Interviewer: The target is a Holliday junction endonuclease from Actinomycetota, possibly a single domain of it: MTAPYVVGLDLSLTATGVADINGTRTIKCGDLRGCDRFSWIVSDIFGDGTVQAADLVVIEGPAYSRALGAGHHEAAGLWWHIVYRLTAHGVPYAVVPPTSLKKYTTGKGNATKPDMRMALFQRAGLDLRDDNQVDAWWLRAAGLDHLGSPPVELPQGAA

The starting minibinder is: MHFKEKVKRKDFLSVAKDIVKEYEKEGYKIDKESVSLRIKPDIGFLQFLAKDKNGKTIPIEYRGTLESDEDEDEDSIKELEKYSLKELLKFID

Predicted complex (target, then binder):
Amino acid sequence: MTAPYVVGLDLSLTATGVADINGTRTIKCGDLRGCDRFSWIVSDIFGDGTVQAADLVVIEGPAYSRALGAGHHEAAGLWWHIVYRLTAHGVPYAVVPPTSLKKYTTGKGNATKPDMRMALFQRAGLDLRDDNQVDAWWLRAAGLDHLGSPPVELPQGAA
Amino acid sequence: MHFKEKVKRKDFLSVAKDIVKEYEKEGYKIDKESVSLRIKPDIGFLQFLAKDKNGKTIPIEYRGTLESDEDEDEDSIKELEKYSLKELLKFID
Repeated sequence: MTAPYVVGLDLSLTATGVADINGTRTIKCGDLRGCDRFSWIVSDIFGDGTVQAADLVVIEGPAYSRALGAGHHEAAGLWWHIVYRLTAHGVPYAVVPPTSLKKYTTGKGNATKPDMRMALFQRAGLDLRDDNQVDAWWLRAAGLDHLGSPPVELPQGAA
Repeated sequence: MHFKEKVKRKDFLSVAKDIVKEYEKEGYKIDKESVSLRIKPDIGFLQFLAKDKNGKTIPIEYRGTLESDEDEDEDSIKELEKYSLKELLKFID
């Protein structure tokens, strides 16, 4: 029996993390801004057909910043555009709040980024130095677990 | 961007090199950290950022249909993808 095909997405305007069956990556945008940056991120996510074929895509909850600049609208726009594209392709998706992801990973909702990375190393033997890729990996892991194929055993109280 | 013809999966690296070479010939500087080369059973995907002589960054993407008549398993395709990206990065100036 093969595991379900699950993709984890840690959406970000500057450093989106992606995790799938082939590994993890970060979408780095250089000095692109605005619609050019949007198109670049969307093209990376949907361009090779992998996401369209997923049994489940797992996304962290929408990232809102305080209204201190134009970035909060753009971040929310990216999130909803990705969700729209997933819906249009008929791809199931799940939304995971950040505290839920931390609790899934470590058993505690207040885990730090180093805690998340250490848990990955200790439980899966992976030394990912990019926090975006670590978060995407755990999002994918939560999705696999939801579908009955957890990639690692969970700490007590994470489930 | 569209392929008009299918490309064999093992030939996608050559296509990627041709694209990169054409941009470098026109004076663009490729951002190696931005390079994404992915090979799937039926899709080849190449994406990178490049700067022109004025320092303006443009995104380049290329997606094409790969020949699907080879009966390769997923591990062989993943190895080809890894090899192809490594070689493309060496090829970029």

Designer: Every structure and binding outcome here is computed, not measured.

Interviewer: The binder's Ile43 rests against the target's Asp48. Could I43E give a tighter hold?

Designer: No, the predicted hold is much looser, so the starting design remains the current lead. The glutamate hardly reaches Asp48, and the two negative charges probably repel.

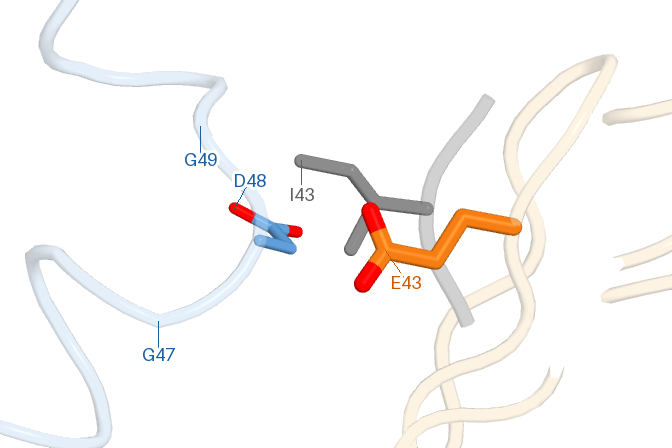
I43E near the target's Gly47, Asp48 and Gly49, with the old side chain gray, the new one orange and target residues blue. Only one of the repeated predictions is pictured each time, with dashes for its possible hydrogen bonds; some don't hold up in repeat predictions, and the text doesn't count them.

Interviewer: The binder's Gln47 touches the target's Trp40, Ser43 and Asp44, hydrogen bonding to Ser43 and the Trp40 backbone. With Q47R, should we expect improvement?

Designer: Yes, improvement is expected, and this becomes the current lead. Arginine gives up Ser43 but keeps both Trp40 interactions and forms a salt bridge with Asp44. That charge pairing likely explains the gain.

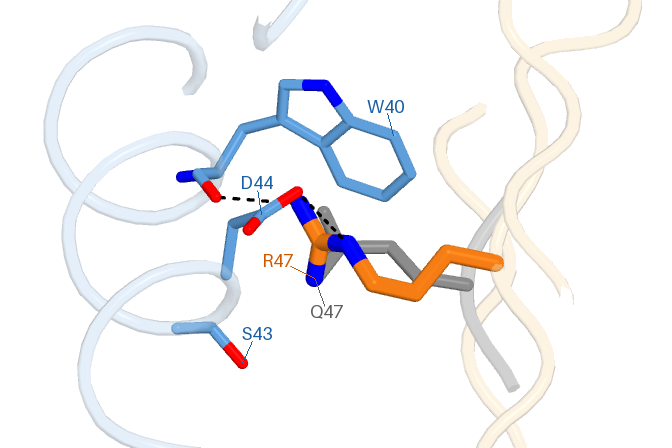
Q47R beside the target's Trp40, Ser43 and Asp44.

Interviewer: Suppose we swap in K40L, I43L and K78R. The binder's Lys40 touches the target's Asp48, Ile43 now only grazes it, and Lys78 meets the target's Asn22. An upgrade?

Designer: More of a wash in the prediction, so none is kept. Both leucines lie against Asp48, while Arg78 hardly reaches Asn22. Small gains and losses may cancel.

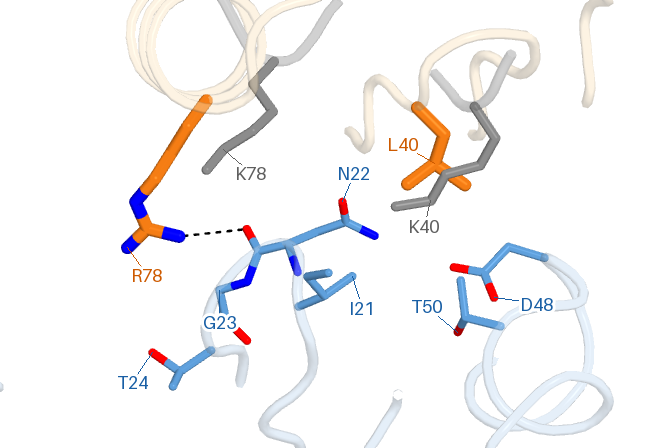
K40L and K78R with target residues including Asn22, Asp48 and Thr50.

Interviewer: The binder's Glu33, in a loop, brushes the target's Lys28. What happens with E33D?

Designer: Predicted binding is roughly unchanged, and the lead stays. Aspartate keeps the charge and the faint contact, so little seems to depend on length here.

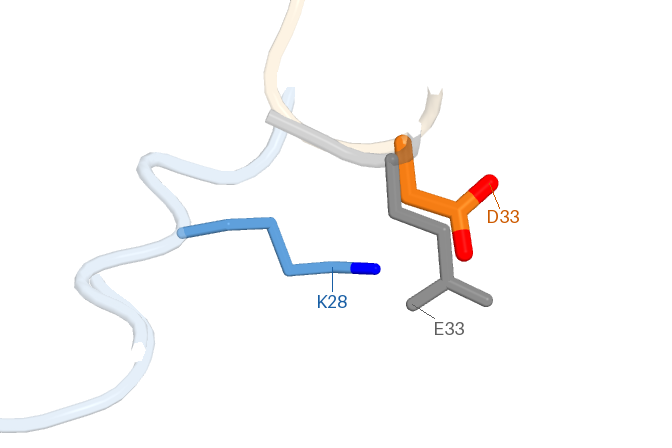
E33D near the target's Lys28.

Interviewer: The binder's Arg38 forms salt bridges with the target's Asp44 and Asp48, hydrogen bonds to the Asp44 backbone, and lies against the similarly charged Arg25. Does R38Q reduce affinity?

Designer: Yes, predicted affinity drops sharply. Glutamine loses those bonds and only skims Arg25 and Asp48. Pairing with the aspartates apparently outweighs any repulsion from Arg25, so Arg38 stays.

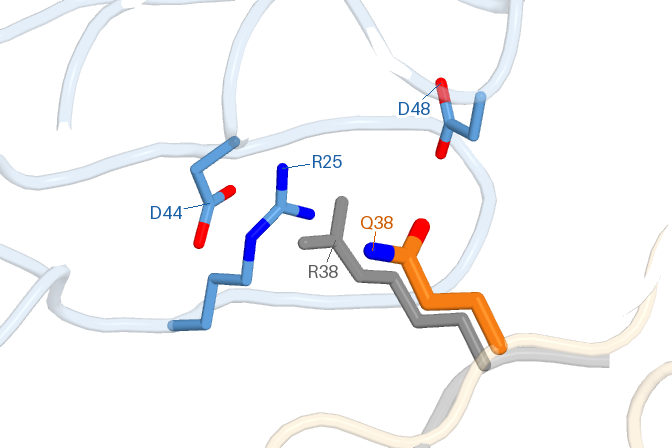
R38Q among the target's Arg25, Asp44 and Asp48.

Interviewer: The binder's Arg47 engages the target's Trp40 and Asp44. Could R47W tighten the hold?

Designer: No, the modelled hold is far looser, and it is dropped. No reliable binding arrangement emerges, so the new contacts are unknown. Tryptophan cannot form the salt bridge, and its bulk may fit poorly.

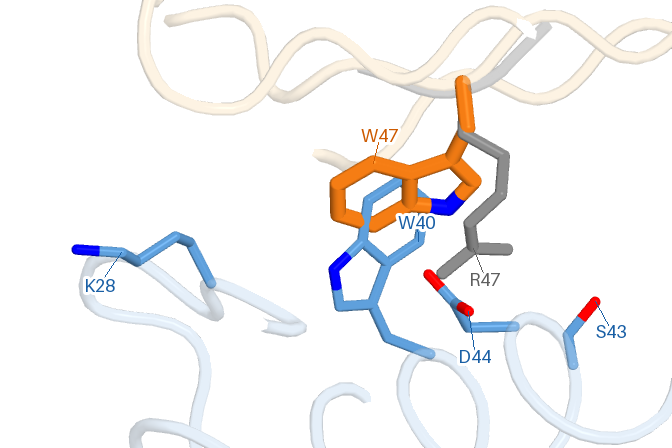
R47W laid onto the earlier design's pose, with the target's Trp40, Ser43 and Asp44.

Interviewer: The binder's Phe45 covers the target's Gly47 and Asp48, Arg47 pairs with Asp44, and Phe48 grazes Trp40. Should F45L, R47N and F48Y together improve things?

Designer: No, expect a steep decline, leaving the lead unchanged. Again the binder's placement is uncertain. Losing Arg47's charge and reach is a plausible cause, but the three effects cannot be separated.

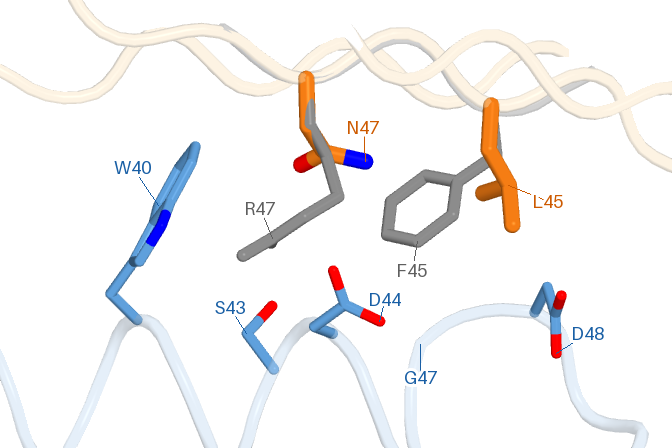
R47N and F45L laid onto the earlier design's pose, with the target's Trp40, Asp44, Gly47 and Asp48.

Interviewer: Suppose we use R47K, P59F and I60N. Arg47 has its Trp40 and Asp44 partners, the binder's Pro59 touches the target's Leu32 and Trp40, and Ile60 skims Trp40. An upgrade?

Designer: No, a predicted downgrade, so we leave it. Lysine keeps the salt bridge but loses the hydrogen bond to Trp40's backbone. Phe59 trades the target's Leu32 for Ser39, and Asn60 makes no lasting contact. Any of these could contribute.

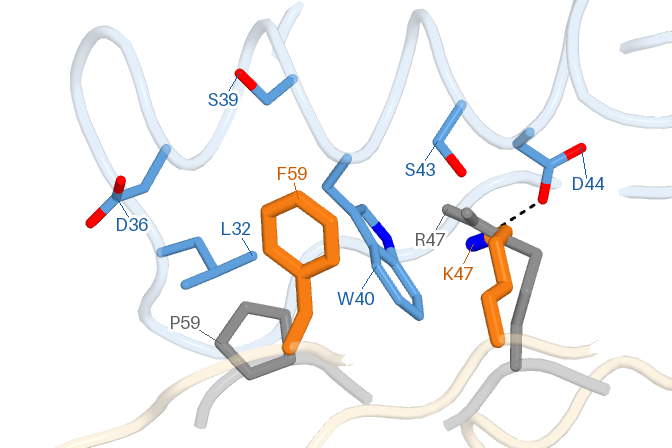
R47K and P59F with the target's Leu32, Ser39, Trp40 and Asp44.

Interviewer: The binder's Phe48 only brushes the target's Trp40. What happens with F48R?

Designer: Predicted binding gets much weaker, and Phe48 stays. Arginine brushes Trp40 too, and the binder's Lys40 even gains hydrogen bonds, so contacts don't explain it. Strand side chains alternate faces, so this one may point into the binder's core, where a charge would be disruptive.

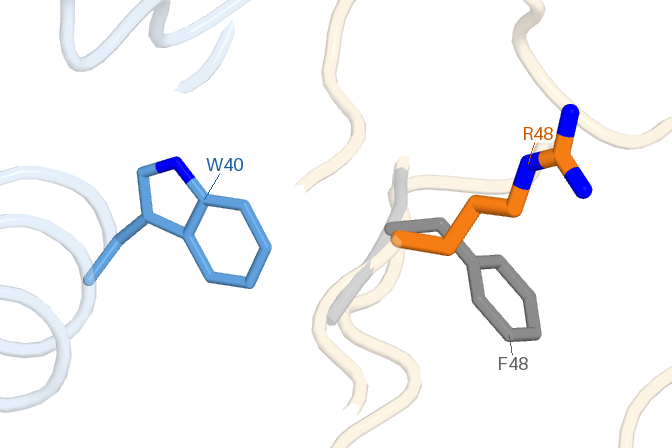
F48R near the target's Trp40.

Interviewer: The binder's Ile60 grazes the target's Trp40, Glu61 hydrogen bonds to Ser43, and Arg63 to the Gly47 backbone. Do I60L, E61D and R63A reduce affinity?

Designer: Yes, computed affinity falls a long way, and the lead stands. Leu60 and Asp61 keep their predecessors' contacts, while Ala63 loses touch with the target. That makes the missing Arg63 bond a suspect, though it isn't isolated.

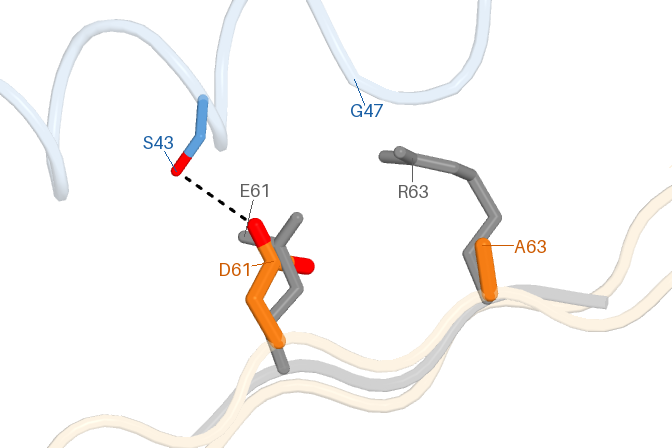
E61D and R63A beside the target's Ser43 and Gly47.

Interviewer: The binder's Ser34 skims the target's Lys28, Ser36 has no consistent partner, and Lys78 touches the target's Asn22. Could S34T, S36D and K78R tighten the hold?

Designer: Yes, a tighter hold is predicted, and all three join the current lead. Thr34 settles against Lys28, Arg78 hydrogen bonds to Asn22, and the binder's Glu61 now touches Trp40. These may offset placing the binder's Asp36 near the target's negative Asp44. No single substitution can take the credit, and K78R also appeared in an earlier neutral combination.

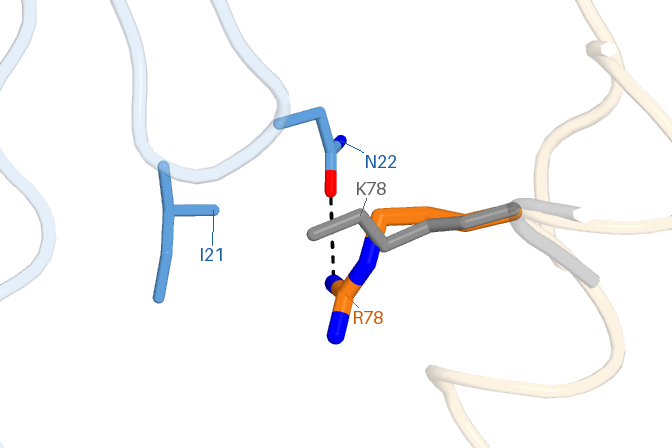
K78R beside the target's Ile21 and Asn22.

Interviewer: The binder's Arg47 still engages the target's Trp40 and Asp44, Thr57 hydrogen bonds to Asp31 and touches Leu32, and Ile60 grazes Trp40. Should R47K, T57I and I60Y bring improvement?

Designer: No, expect a large decline, so none carries forward. Lysine preserves arginine's contacts this time, and Tyr60 still grazes Trp40. Ile57 touches Asp31 and Leu32 but loses the hydrogen bond. That may matter, as might fitting a bulky tyrosine into the binder's fold.

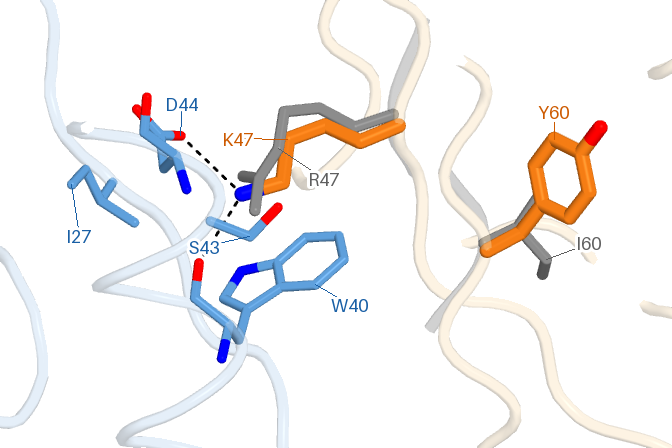
R47K and I60Y with the target's Ile27, Trp40, Ser43 and Asp44.

Interviewer: Suppose we take F45M, L49M and R63K. The binder's Phe45 covers the target's Gly47 and Asp48, Leu49 nestles against Cys29, Leu32 and Trp40, and Arg63 now hydrogen bonds to Ser43 and Gly47. An upgrade?

Designer: No, a modelled downgrade, and the lead stays. Met49 keeps leucine's partners, but Met45 loses Asp48 and Lys63 retains only the Gly47 backbone bond. The cost may be shared.

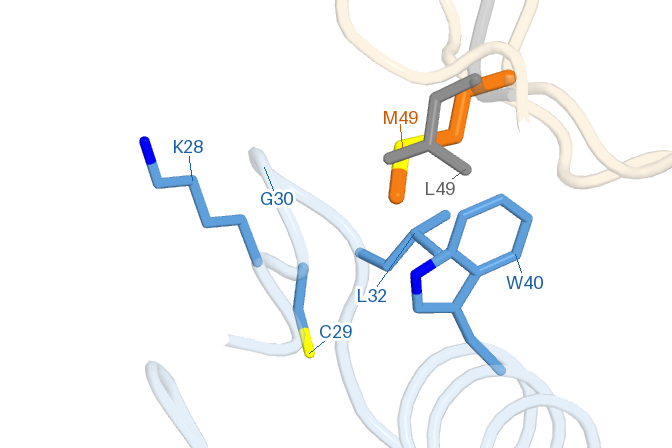
L49M among the target's Cys29, Leu32 and Trp40.

Interviewer: Back to the binder's Phe48, at the fringe of the target's Trp40. What happens with F48Y alone?

Designer: Nothing much in the prediction, so we keep phenylalanine. Tyrosine makes the same faint contact. Tolerating another ring but not arginine fits a structural role for this position.

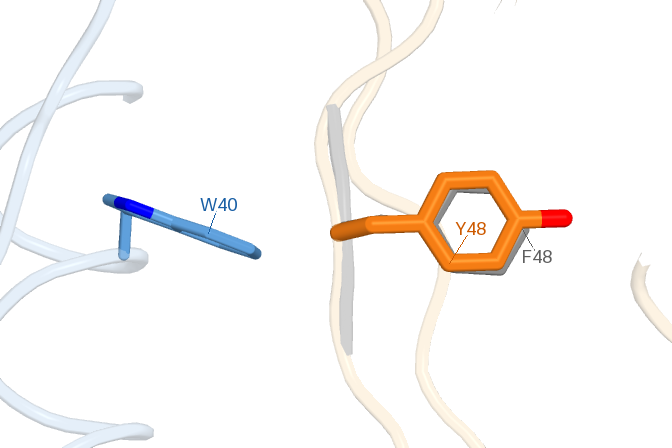
F48Y near the target's Trp40.

Interviewer: The binder's Leu49 meets the target's Cys29, Leu32 and Trp40. Does L49S reduce affinity?

Designer: Yes, predicted affinity decreases, and Leu49 stays. Serine reaches only Leu32, and is probably too small and polar to cover this hydrophobic patch.

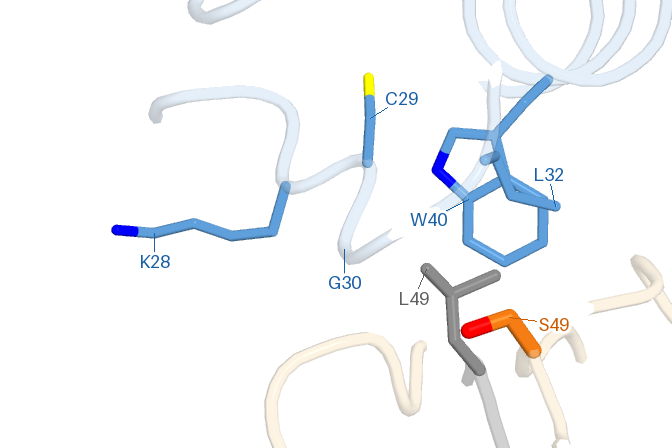
L49S with the target's Cys29, Leu32 and Trp40.

Interviewer: Could L49F, replacing leucine against those same target residues, give a tighter hold?

Designer: No, the computed hold is looser, so it isn't adopted. Phenylalanine touches all of them, but the binder's Lys51 loses its salt bridge to the target's Asp31, and Thr57 its hydrogen bond there. The larger ring may nudge those neighbours away.

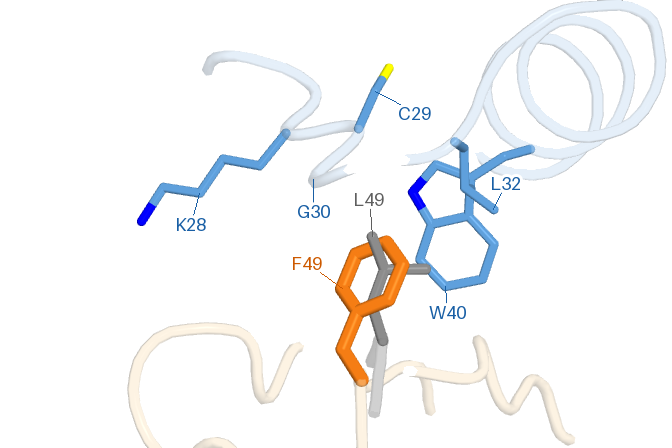
L49F against the target's Cys29, Leu32 and Trp40.

Interviewer: If R47Q restores the starting glutamine where the binder's Arg47 engages the target's Trp40 and Asp44, should we expect improvement?

Designer: No, expect a severe decline, and arginine stays. The modelled binder finds no dependable placement, although the starting design had one with glutamine. Perhaps the binder's new Asp36, near the target's Asp44, makes a positive charge here more necessary.

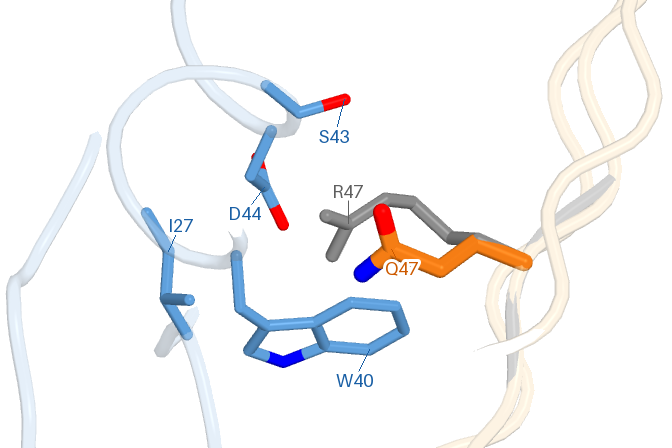
R47Q laid onto the earlier design's pose, with the target's Trp40, Ser43 and Asp44.

Interviewer: Suppose L49M goes in alone, where the binder's leucine touches the target's Cys29, Leu32 and Trp40. An upgrade?

Designer: No, a predicted downgrade. Methionine keeps those partners, but the binder's Glu61 loses the target's Trp40 and Ser43. With serine and phenylalanine also falling short, leucine's compact, branched shape seems to fit best.

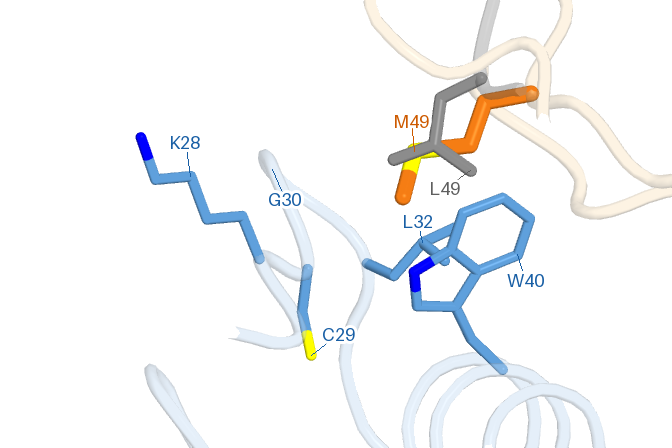
L49M beside the target's Cys29, Leu32 and Trp40.

Interviewer: Which design comes out best overall?

Designer: The one carrying S34T, S36D, Q47R and K78R. It is predicted to bind far better than the starting design, with a confidently modelled interface: MHFKEKVKRKDFLSVAKDIVKEYEKEGYKIDKETVDLRIKPDIGFLRFLAKDKNGKTIPIEYRGTLESDEDEDEDSIRELEKYSLKELLKFID

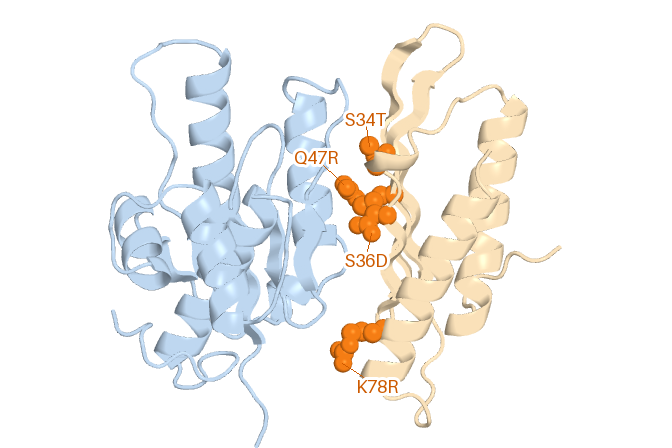
The final complex, with the target pale blue, the binder pale orange and side chains that differ from the start as orange spheres.

Interviewer: What does this target want from a binder?

Designer: The predictions favor arginines at binder positions 38 and 47, both pairing with the target's Asp44, with Arg38 also reaching Asp48 and Arg47 lying along Trp40. They favor leucine at 49 against the target's Cys29, Leu32 and Trp40, and an aromatic ring at 48, probably for the binder's own fold.

Support is less direct for the surrounding binder residues: Phe45 and Arg63 at the target's Gly47, Glu61 at Ser43, and Lys51 and Thr57 at Asp31. Thr34, Asp36 and Arg78 are favored only as a set.

The predictions argue against a negative charge at binder position 43, neutral replacements for Arg38 or Arg47, arginine at 48, and smaller, bulkier or more flexible substitutes for Leu49.